The target is the bacterial bifunctional protein GlmU.

Target sequence: MKLSRTIVIGCAGAGTRLGWGIPKALIEVDGKSLLTRHLENLRDEEDIRIVVGYQAEKVIACAKNFRDDIKIVYNYDYLTTGTGASVTLAAVDANEYILNLDGDLIVHPEDMKIILSYPGEFVSGGKVTTEDPWFVQTMIKEETEYAIGFTKQEGTHEWNGIAQMRKSRLRPGKGHVFQMVEPYLPVPYLSARTREIDTISDYNNVIEAIRNNCMWN

Starting minibinder sequence: MDIEKLLENAVRDARDDESDFDDDQVRGYIIEADPGDPDRANTQVLIASADGRVLGSLRKWVPLPQ

Modelled complex:
Amino acid sequence: MKLSRTIVIGCAGAGTRLGWGIPKALIEVDGKSLLTRHLENLRDEEDIRIVVGYQAEKVIACAKNFRDDIKIVYNYDYLTTGTGASVTLAAVDANEYILNLDGDLIVHPEDMKIILSYPGEFVSGGKVTTEDPWFVQTMIKEETEYAIGFTKQEGTHEWNGIAQMRKSRLRPGKGHVFQMVEPYLPVPYLSARTREIDTISDYNNVIEAIRNNCMWN
Amino acid sequence: MDIEKLLENAVRDARDDESDFDDDQVRGYIIEADPGDPDRANTQVLIASADGRVLGSLRKWVPLPQ
């Protein structure tokens, strides 16, 4: 059962920590860009919006090569704002729910199916796979796991940049999506197998994991 | 697609219809191609406050750059 939803992929960032001079969403892993992998997972979905900024024409070309019904959202302030500003711009005239996907992320296709079928608000995370994570603090109440906070200190759940929330909960601001979600906690927590590429070390770890057939372990 | 020219055209057309916004209030755009006319795009010019609250938007069909 599908919600009335808009899916937002955040691809505006320059990838400064990698320093490769390309948008992070266009990094290729095993012959496919991160953006292409998202679009494959979303092949049957409608109302997909991609937020662009750094080298926008390259990101747009990649998206249009895959499908021609994607809305492009240009964030004019992409150098000075975080992912929260991007999703706020992308939510104009959007459907009732916003699913945010960070563009530097690979999501296991089966876990993406679960995410796409979930009928409400949630925050997602997974195993710690990057070298500088934000952690999601959780608690289990009656069979349901809830996100109850975000921290840099320690944890076993890495914030993976996937959240679904009602459009009406979006707040203006310059920060990141998890900061926009914090006032609404607790919300359900969905675990997903993900890999995020922020640094060269993250990239090398993903490539090695693929070579050893353990990307999702 | 020349995104810079597309955006210039959209702002120009928005000013023709709505002249009470400053250039620094333009914070973004929503762009979708017209599937029936490959030479045009539907562009929303997003007008926002300094803290990022979207105050309004203007919709224009604009020619794609040559």
């Amino acid at each position: 059962m599908k919600l009335s939803r808009t899916i937002v992929i955040g691809c505006a960032g320059a990838g400064t920590r990698l320093g490769w001079g390309i948008p992070k969403a266009l990094i290729e892993v095993d012959g496919k860009s991160l953006l292409t992998r998202h679009l494959e997972n979303l092949r049957d979905e409608e109302d997909i919006r991609i937020v662009v900024g750094y080298q926008a024409e390259k990101v747009i070309a990649c998206a249009k090569n895959f499908r021609d019904d994607i809305k492009i959202v240009y964030n004019y302030d992409y150098l000075t704002t975080g992912t929260g500003a991007s999703v706020t711009l992308a939510a104009v005239d959007a459907n009732e729910y916003i699913l945010n996907l960070d563009g530097d992320l690979i999501v296991h296709p089966e876990d993406m199916k679960i995410i796409l079928s979930y009928p409400g608000e949630f925050v997602s995370g997974g195993k710690v796979t990057t070298e500088d994570p934000w952690f999601v603090q959780t608690m289990i109440k009656e069979e349901t796991e809830y996100a109850i906070g975000f921290t840099k200190q320690e944890g076993t759940h890495e914030w993976n940049g996937i959240a679904q929330m009602r459009k009406s909960r979006l707040r203006p601001g310059k920060g990141h999506v998890f900061q926009m979600v914090e006032p609404y906690l607790p919300v359900p927590y969905l675990s997903a197998r993900t890999r995020e590429i922020d640094t060269i070390s993250d990239y090398n770890n993903v490539i090695e994991a693929i070579r050893n057939n353990c990307m999702w372990n | 697609m020349d995104i810079e020219k597309l955006l210039e055209n959209a702002v120009r057309d928005a000013r023709d219809d709505e002249s009470d916004f400053d250039d620094d209030q333009v914070r973004g755009y929503i762009i979708e191609a017209d599937p029936g006319d490959p030479d045009r795009a539907n562009t929303q010019v997003l007008i926002a406050s300094a803290d990022g609250r979207v105050l309004g938007s203007l919709r224009k069909w604009v020619p794609l750059p040559q």

All structures and effects on binding here are a prediction model's presumably reasonable guesses, not measurements.

## Round 1: M1H, L46F, R59Y

The starting design is the first reference. Its M1 rests on target I60, L46 packs against target L89 and V92, and R59 forms a salt bridge with target D93. Together, M1H, L46F and R59Y leave the binder's predicted hold on the target looser. The variant cannot be placed reliably, so contacts cannot show which change is responsible.

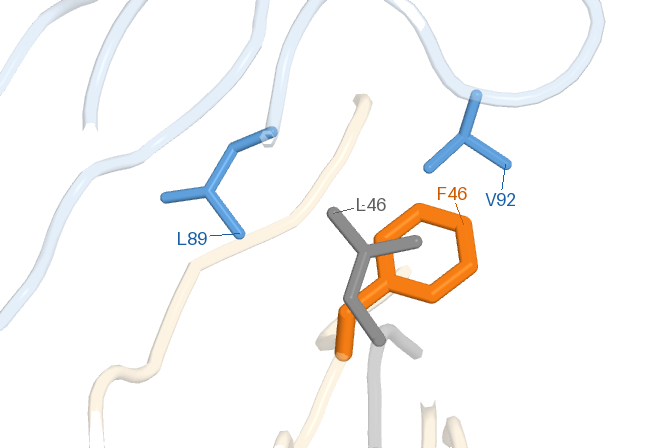
L46F beside target L89 and V92, with the old side chain gray, the new one orange and target residues blue. The close-ups each come from a single predicted structure, whose polar contacts are dashed; some don't hold up in repeat predictions, and the text doesn't count them.

## Round 2: E18D, G28A, E32W

Binder loop residue E18 has no steady partner on the target. On the first strand, G28 grazes target Y74, Y76 and L89, and E32 forms a salt bridge with target K71. The short version for E18D, G28A and E32W: likely worse binding. No dependable pose emerges. Crowding at position 28 is one possible cause, though the changes are not separated.

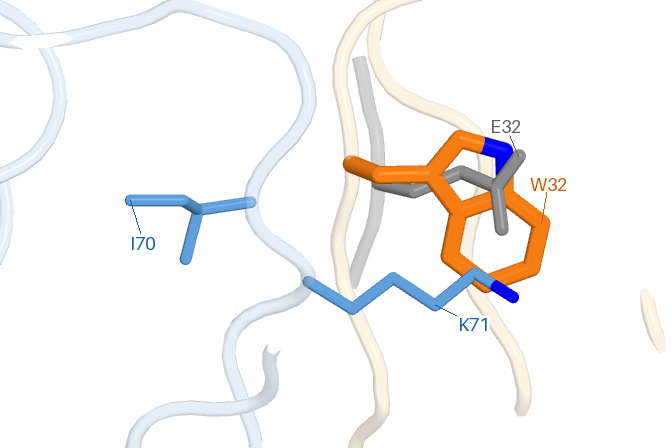
E32W with target I70 and K71.

## Round 3: R27K, Y29I

On the binder's first strand, R27 pairs its backbone with target Y76 and its charge with target D77. Y29 makes a backbone hydrogen bond to target Y74 and packs against it. If R27K and Y29I are introduced, the predicted verdict is a large improvement, and this variant becomes the reference.

K27 keeps the arginine's interactions, while I29 keeps its backbone bond but packs against target Y76. The pose shifts, bringing binder D51, L64 and P65 against target P172, I72 and E57 respectively, at the cost of the E32 salt bridge and L46's packing. Isoleucine favors strands and may fit beside the target's tyrosines better than another ring, but this round does not isolate it.

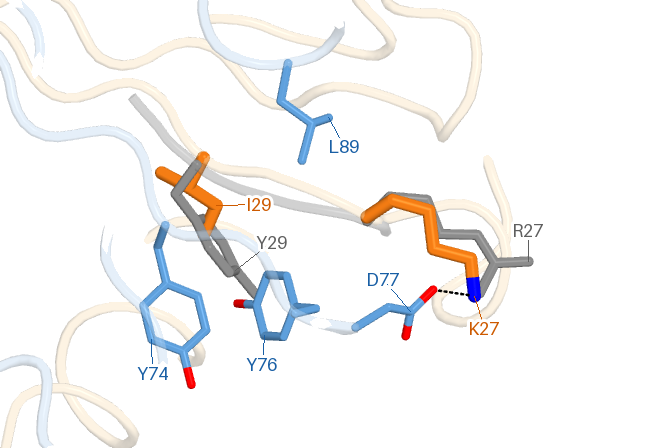
R27K and Y29I with target Y74, Y76, D77 and L89.

## Round 4: I29F

Binder I29 bonds to the backbone of target Y74 and leans on target Y76. If you make I29F, predicted binding goes down. F29 keeps the bond but packs against Y74, as the original tyrosine does. In the shifted pose, binder L46 regains its packing while V26 loses target Y76. This suggests that a compact branched side chain suits position 29 better than an aromatic one.

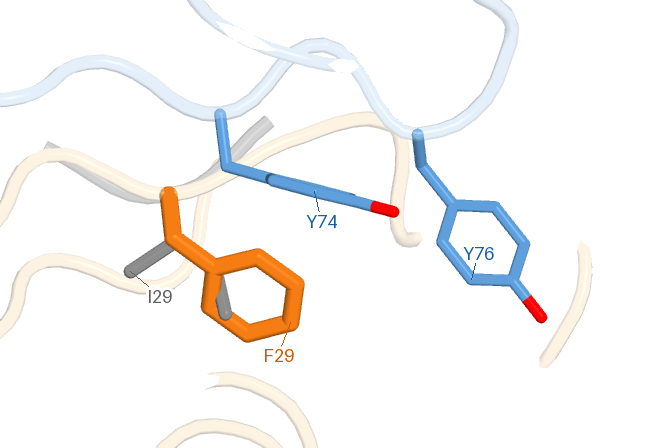
I29F with target Y74 and Y76.

## Round 5: E4D, E32K, S49P

Binder helix residue E4 brushes target Y74, E32 lies against target K71, and loop residue S49 just reaches target L89. Due to E4D, E32K and S49P, the modelled interaction is undermined. The pose moves: D4 grazes target E57, P49 has no steady contact, and K32 still lies against K71. Repulsion between the lysines could contribute, as could proline's constraint on the loop.

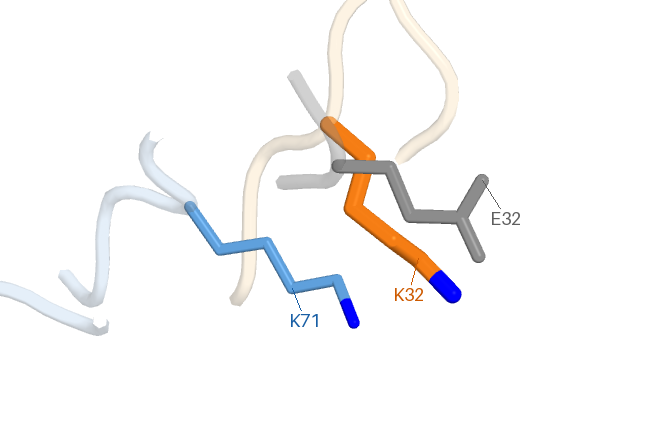
E32K with target K71.

## Round 6: G56R

G56, on the binder's third strand, makes no lasting contact with the target. Predicted binding after G56R: improved, tentatively. The change is carried into the reference.

R56 has no lasting contact either. The pose shifts so that binder I31 packs against target I72 and L46 against target L89 and V92, while the binder's tail, L64 to Q66, loses contacts. The effect may be indirect, perhaps because replacing a flexible glycine steadies the strand.

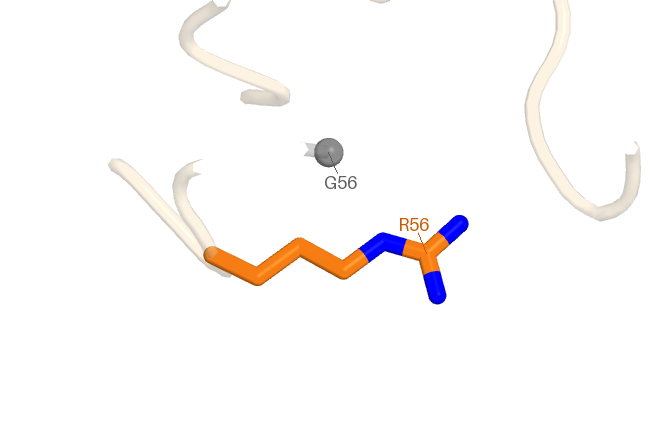
G56R, with the old binder laid onto the new pose and no target residue close enough to draw.

## Round 7: D16E, K27R

Binder helix residue D16 has no regular target contact, while K27 bonds to the backbone of target Y76 and forms a salt bridge with target D77. D16E with K27R leaves the predicted hold as it was, and the reference stays. R27 makes the same interactions, although binder I30 loses target V92. Either positive side chain appears to serve opposite D77.

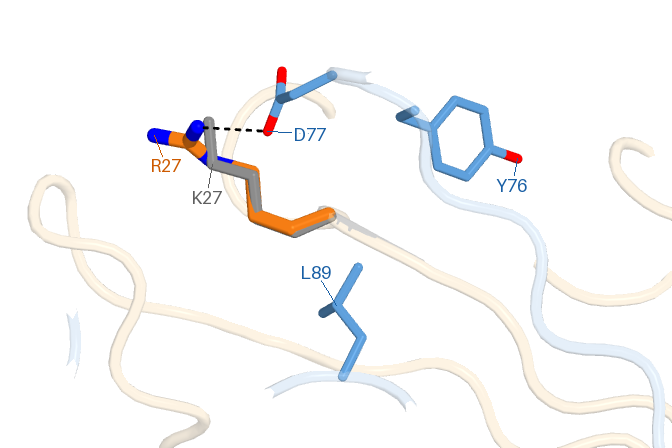
K27R with target Y76, D77 and L89.

## Round 8: V11D

V11, in the binder's helix, only skims target Y76. The short version for V11D: likely much worse binding. D11 finds no steady partner, binder I30 loses target V92, and D51 loses target P172 and G173. The valine's slight contact hardly explains so large an effect. A charge here may disturb the way the helix packs against the binder's strands.

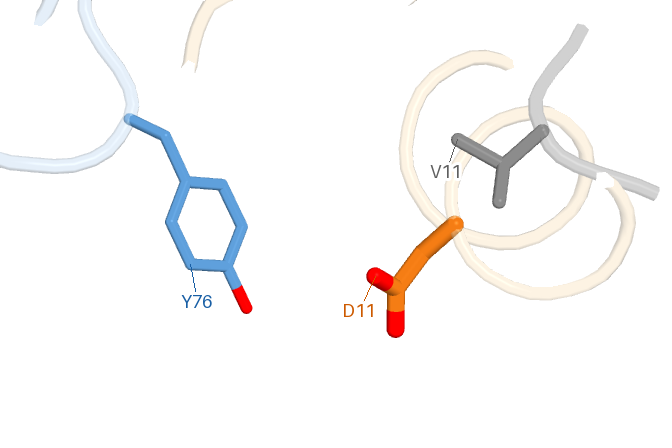
V11D with target Y76.

## Round 9: K27I, I30M, D51K

Binder K27 pairs with target D77, and I30 sits against target V73 and V92. Loop residue D51 touches target P172 and bonds to the backbone of target G173. If K27I, I30M and D51K are introduced, the expected verdict for binding is impairment.

I27 keeps the backbone bond to target Y76 but trades the salt bridge for packing against target L89. M30 lies against target R49 and V73, and K51 only grazes P172. The lost salt bridge and loop bond are both plausible causes.

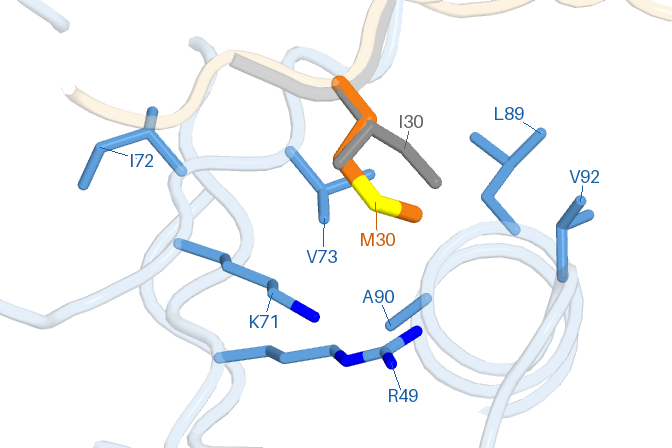
I30M among target R49, K71, I72, V73, L89, A90 and V92.

## Round 10: K27R, G28L

Binder K27 engages target Y76 and D77, and its neighbor G28 lightly touches target Y74, Y76 and L89. If you make K27R and G28L, predicted binding goes down sharply. The complex has no trustworthy pose. Since K27R is tolerated in round 7, suspicion falls on the leucine. As with the alanine in round 2, there may be too little room for a side chain.

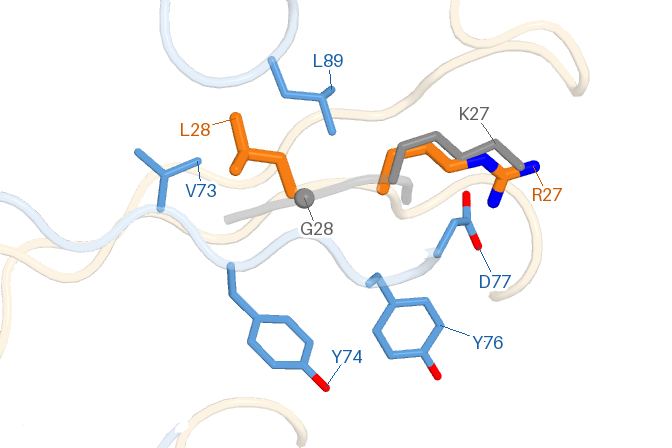
K27R and G28L with target V73, Y74, Y76, D77 and L89.

## Round 11: V26D

V26, in the loop just before the binder's first strand, rests against target Y76. Due to V26D, the computed interaction is severely undermined. There is no reliable pose to inspect, but a charged aspartate, which prefers water, is probably a poor substitute for valine against the tyrosine ring.

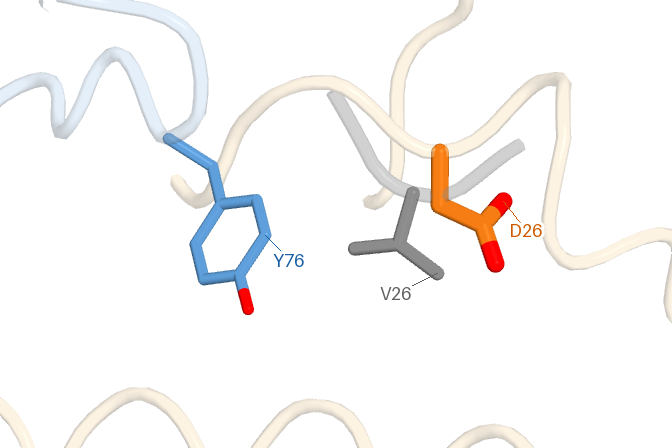
V26D with target Y76.

## Round 12: L7R, A33G, R53N

Binder helix residue L7 packs against target Y74, strand residue A33 brushes target D68, and loop residue R53 lies on target P172. Predicted binding after L7R, A33G and R53N: reduced, tentatively.

R7 packs against target Y76, G33 has no steady contact, and N53 scarcely reaches P172. Binder L55 gains target T88, L89 and V92, but I30, I31 and D51 each lose packing. Poorer cover of Y74 or P172 may be the cause, or a more flexible strand.

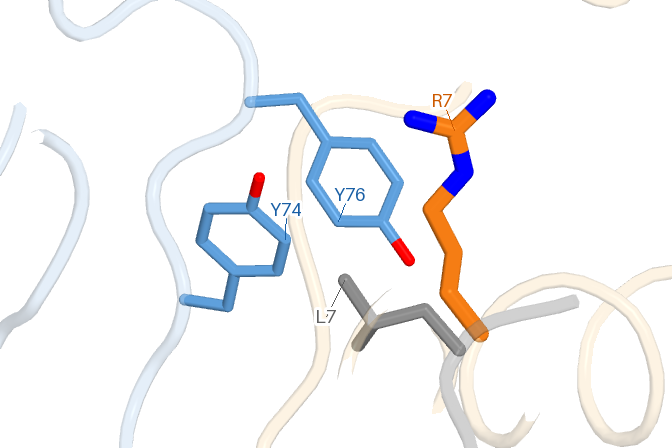
L7R with target Y74 and Y76.

## Round 13: V26I, I29L, I30Y

Binder V26 and I29 both press against target Y76, and I30 against target V73 and V92. V26I, I29L and I30Y leave the predicted hold far looser than in the reference.

I26 only skims Y76, L29 retains just its backbone bond to target Y74, and Y30 turns to target R49 and K71. Binder I3 also leaves its packing against target E57 and I60. The lost fit around Y76 suggests that shape matters as well as hydrophobicity, though no single change can be blamed.

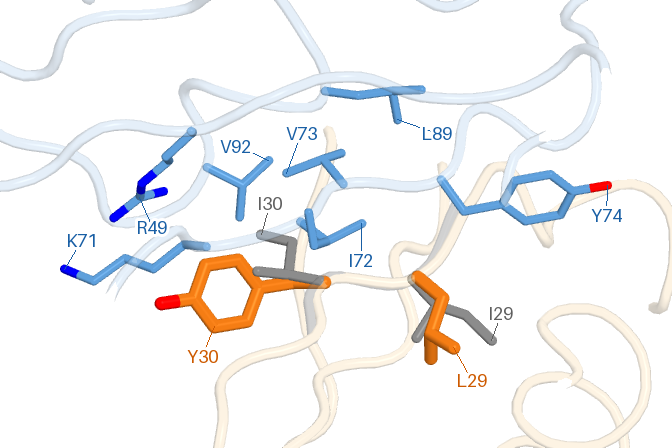
I30Y and I29L with target R49, K71, I72, V73, Y74, L89 and V92.

## Round 14: L7K, D51R

Binder L7 leans on target Y74, and D51 meets target P172 and G173. The short version for L7K and D51R: likely worse binding. K7 hydrogen-bonds to Y74 and packs against it and target Y76, whereas R51 loses steady contact. Detachment of this loop position, also seen in round 9, may outweigh the new helix contacts, although a charge at position 7 could carry its own cost.

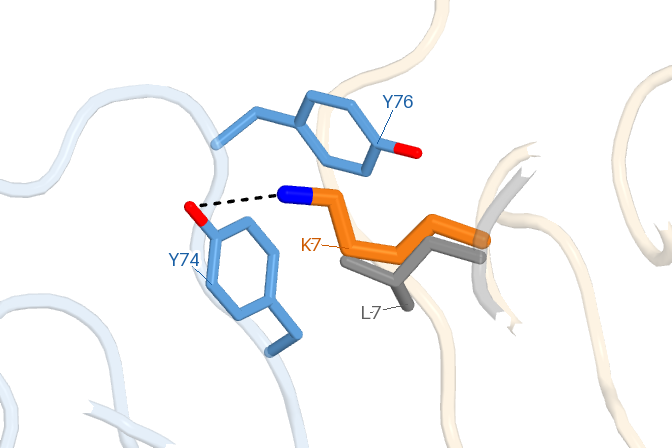
L7K with target Y74 and Y76.

## Round 15: K27R, E32W

Binder K27 engages target Y76 and D77, and E32 lies along target K71. If K27R and E32W are introduced, the predicted verdict is essentially no change, so the reference stays. Both new residues keep their predecessors' contacts. Position 32 apparently does not need a negative charge here, which makes E32W a less likely culprit in round 2.

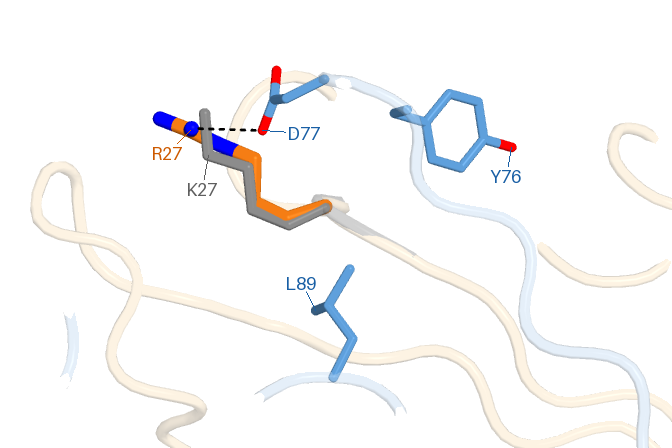
K27R beside target Y76, D77 and L89.

## Round 16: R53W

Binder R53 rests on target P172. If you make R53W, modelled binding goes down. W53 hardly touches the proline, nearby binder D51 loses both P172 and its backbone bond to target G173, and I30 loses target V92. A rigid, bulky ring probably fits this loop less well than arginine's flexible chain.

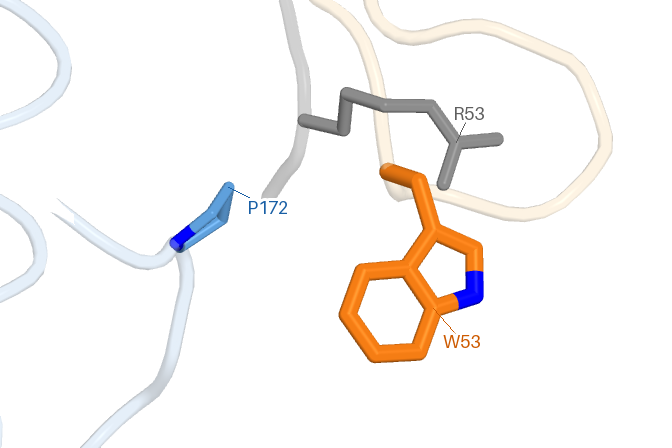
R53W with target P172.

## Round 17: D13A, K27R, W61N

Neither D13 in the binder's helix nor W61 on its third strand contacts the target steadily, while K27 meets target Y76 and D77. Due to D13A, K27R and W61N, the predicted interaction is reinforced, and all three enter the reference.

A13 and N61 also lack steady contacts, R27 keeps the lysine's interactions, and binder I30 trades target V92 for K71. These contacts do not explain the gain. K27R looks neutral in rounds 7 and 15, hinting at an indirect effect of D13A, W61N or both.

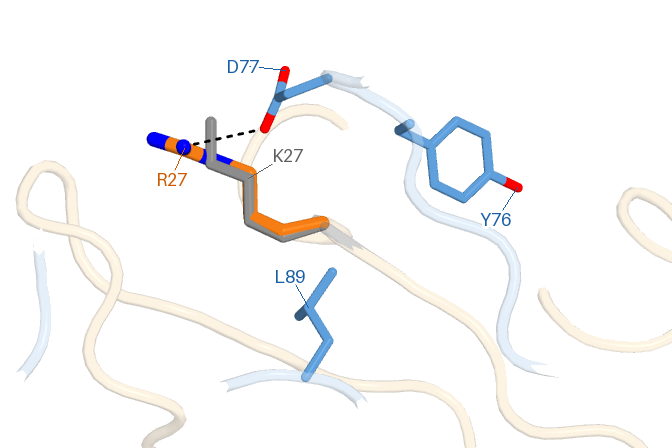
K27R near target Y76, D77 and L89.

## Round 18: L7V, I29Y, I30M

Binder L7 now covers target Y74 and Y76, I29 packs against target Y76, and I30 against target K71 and V73. Predicted binding after L7V, I29Y and I30M: greatly reduced, tentatively.

V7 loses steady contact, Y29 packs against Y74, and M30 meets target R49, V73 and A90. Binder V26 also leaves Y76, as it does with the aromatic residue in round 4. Stripping the packing from Y76 is a plausible reason for the combined loss.

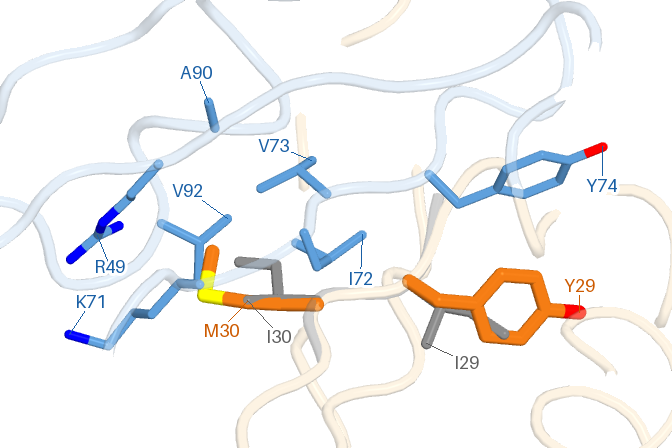
I30M and I29Y with target R49, K71, I72, V73, Y74, A90 and V92.

## What the predictions favor

The best design is the round 17 variant, predicted to bind far better than the start. It carries D13A, Y29I, G56R and W61N, with position 27 back at arginine.

Final sequence: MDIEKLLENAVRAARDDESDFDDDQVRGIIIEADPGDPDRANTQVLIASADGRVLRSLRKNVPLPQ

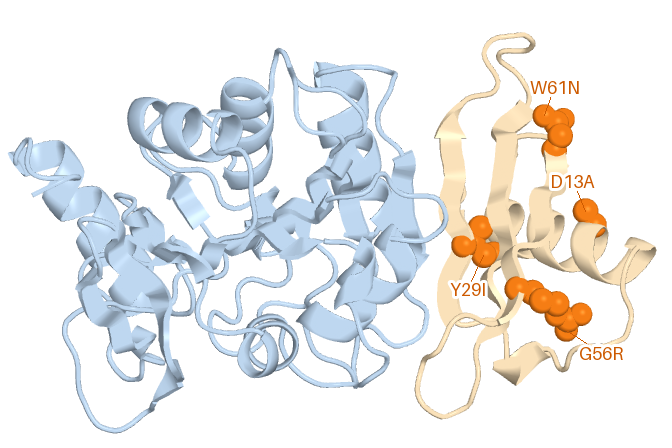
The whole final complex, with the target pale blue, the binder pale orange and side chains that differ from the start as orange spheres.

The predictions favor a binder strand paired with the target's, with backbone bonds from binder positions 27, 29 and 31 to target Y76, Y74 and I72. Along it they prefer arginine or lysine at 27 for target D77, glycine at 28, and isoleucine at 29 and probably 30. Position 32, beside target K71, accepts glutamate or tryptophan.

Nonpolar side chains surround this pairing. Binder L7, V26 and I29 gather around target Y76, I3 covers target A56, E57 and I60, and L46 and V54 meet the target's L89 and V92 patch. Further out, the favored design keeps D51 and R53 against the target's P172 and G173 loop, and R59 opposite target D93. R56, and A13 and N61 as a pair, seem to help without direct contact.

The single changes argue most clearly against aspartate at binder positions 11 or 26, phenylalanine at 29 and tryptophan at 53. Less certainly, because they come only in combinations, the predictions also disfavor a side chain at 28, replacing L7 or I30, and a positive charge at 32 or 51.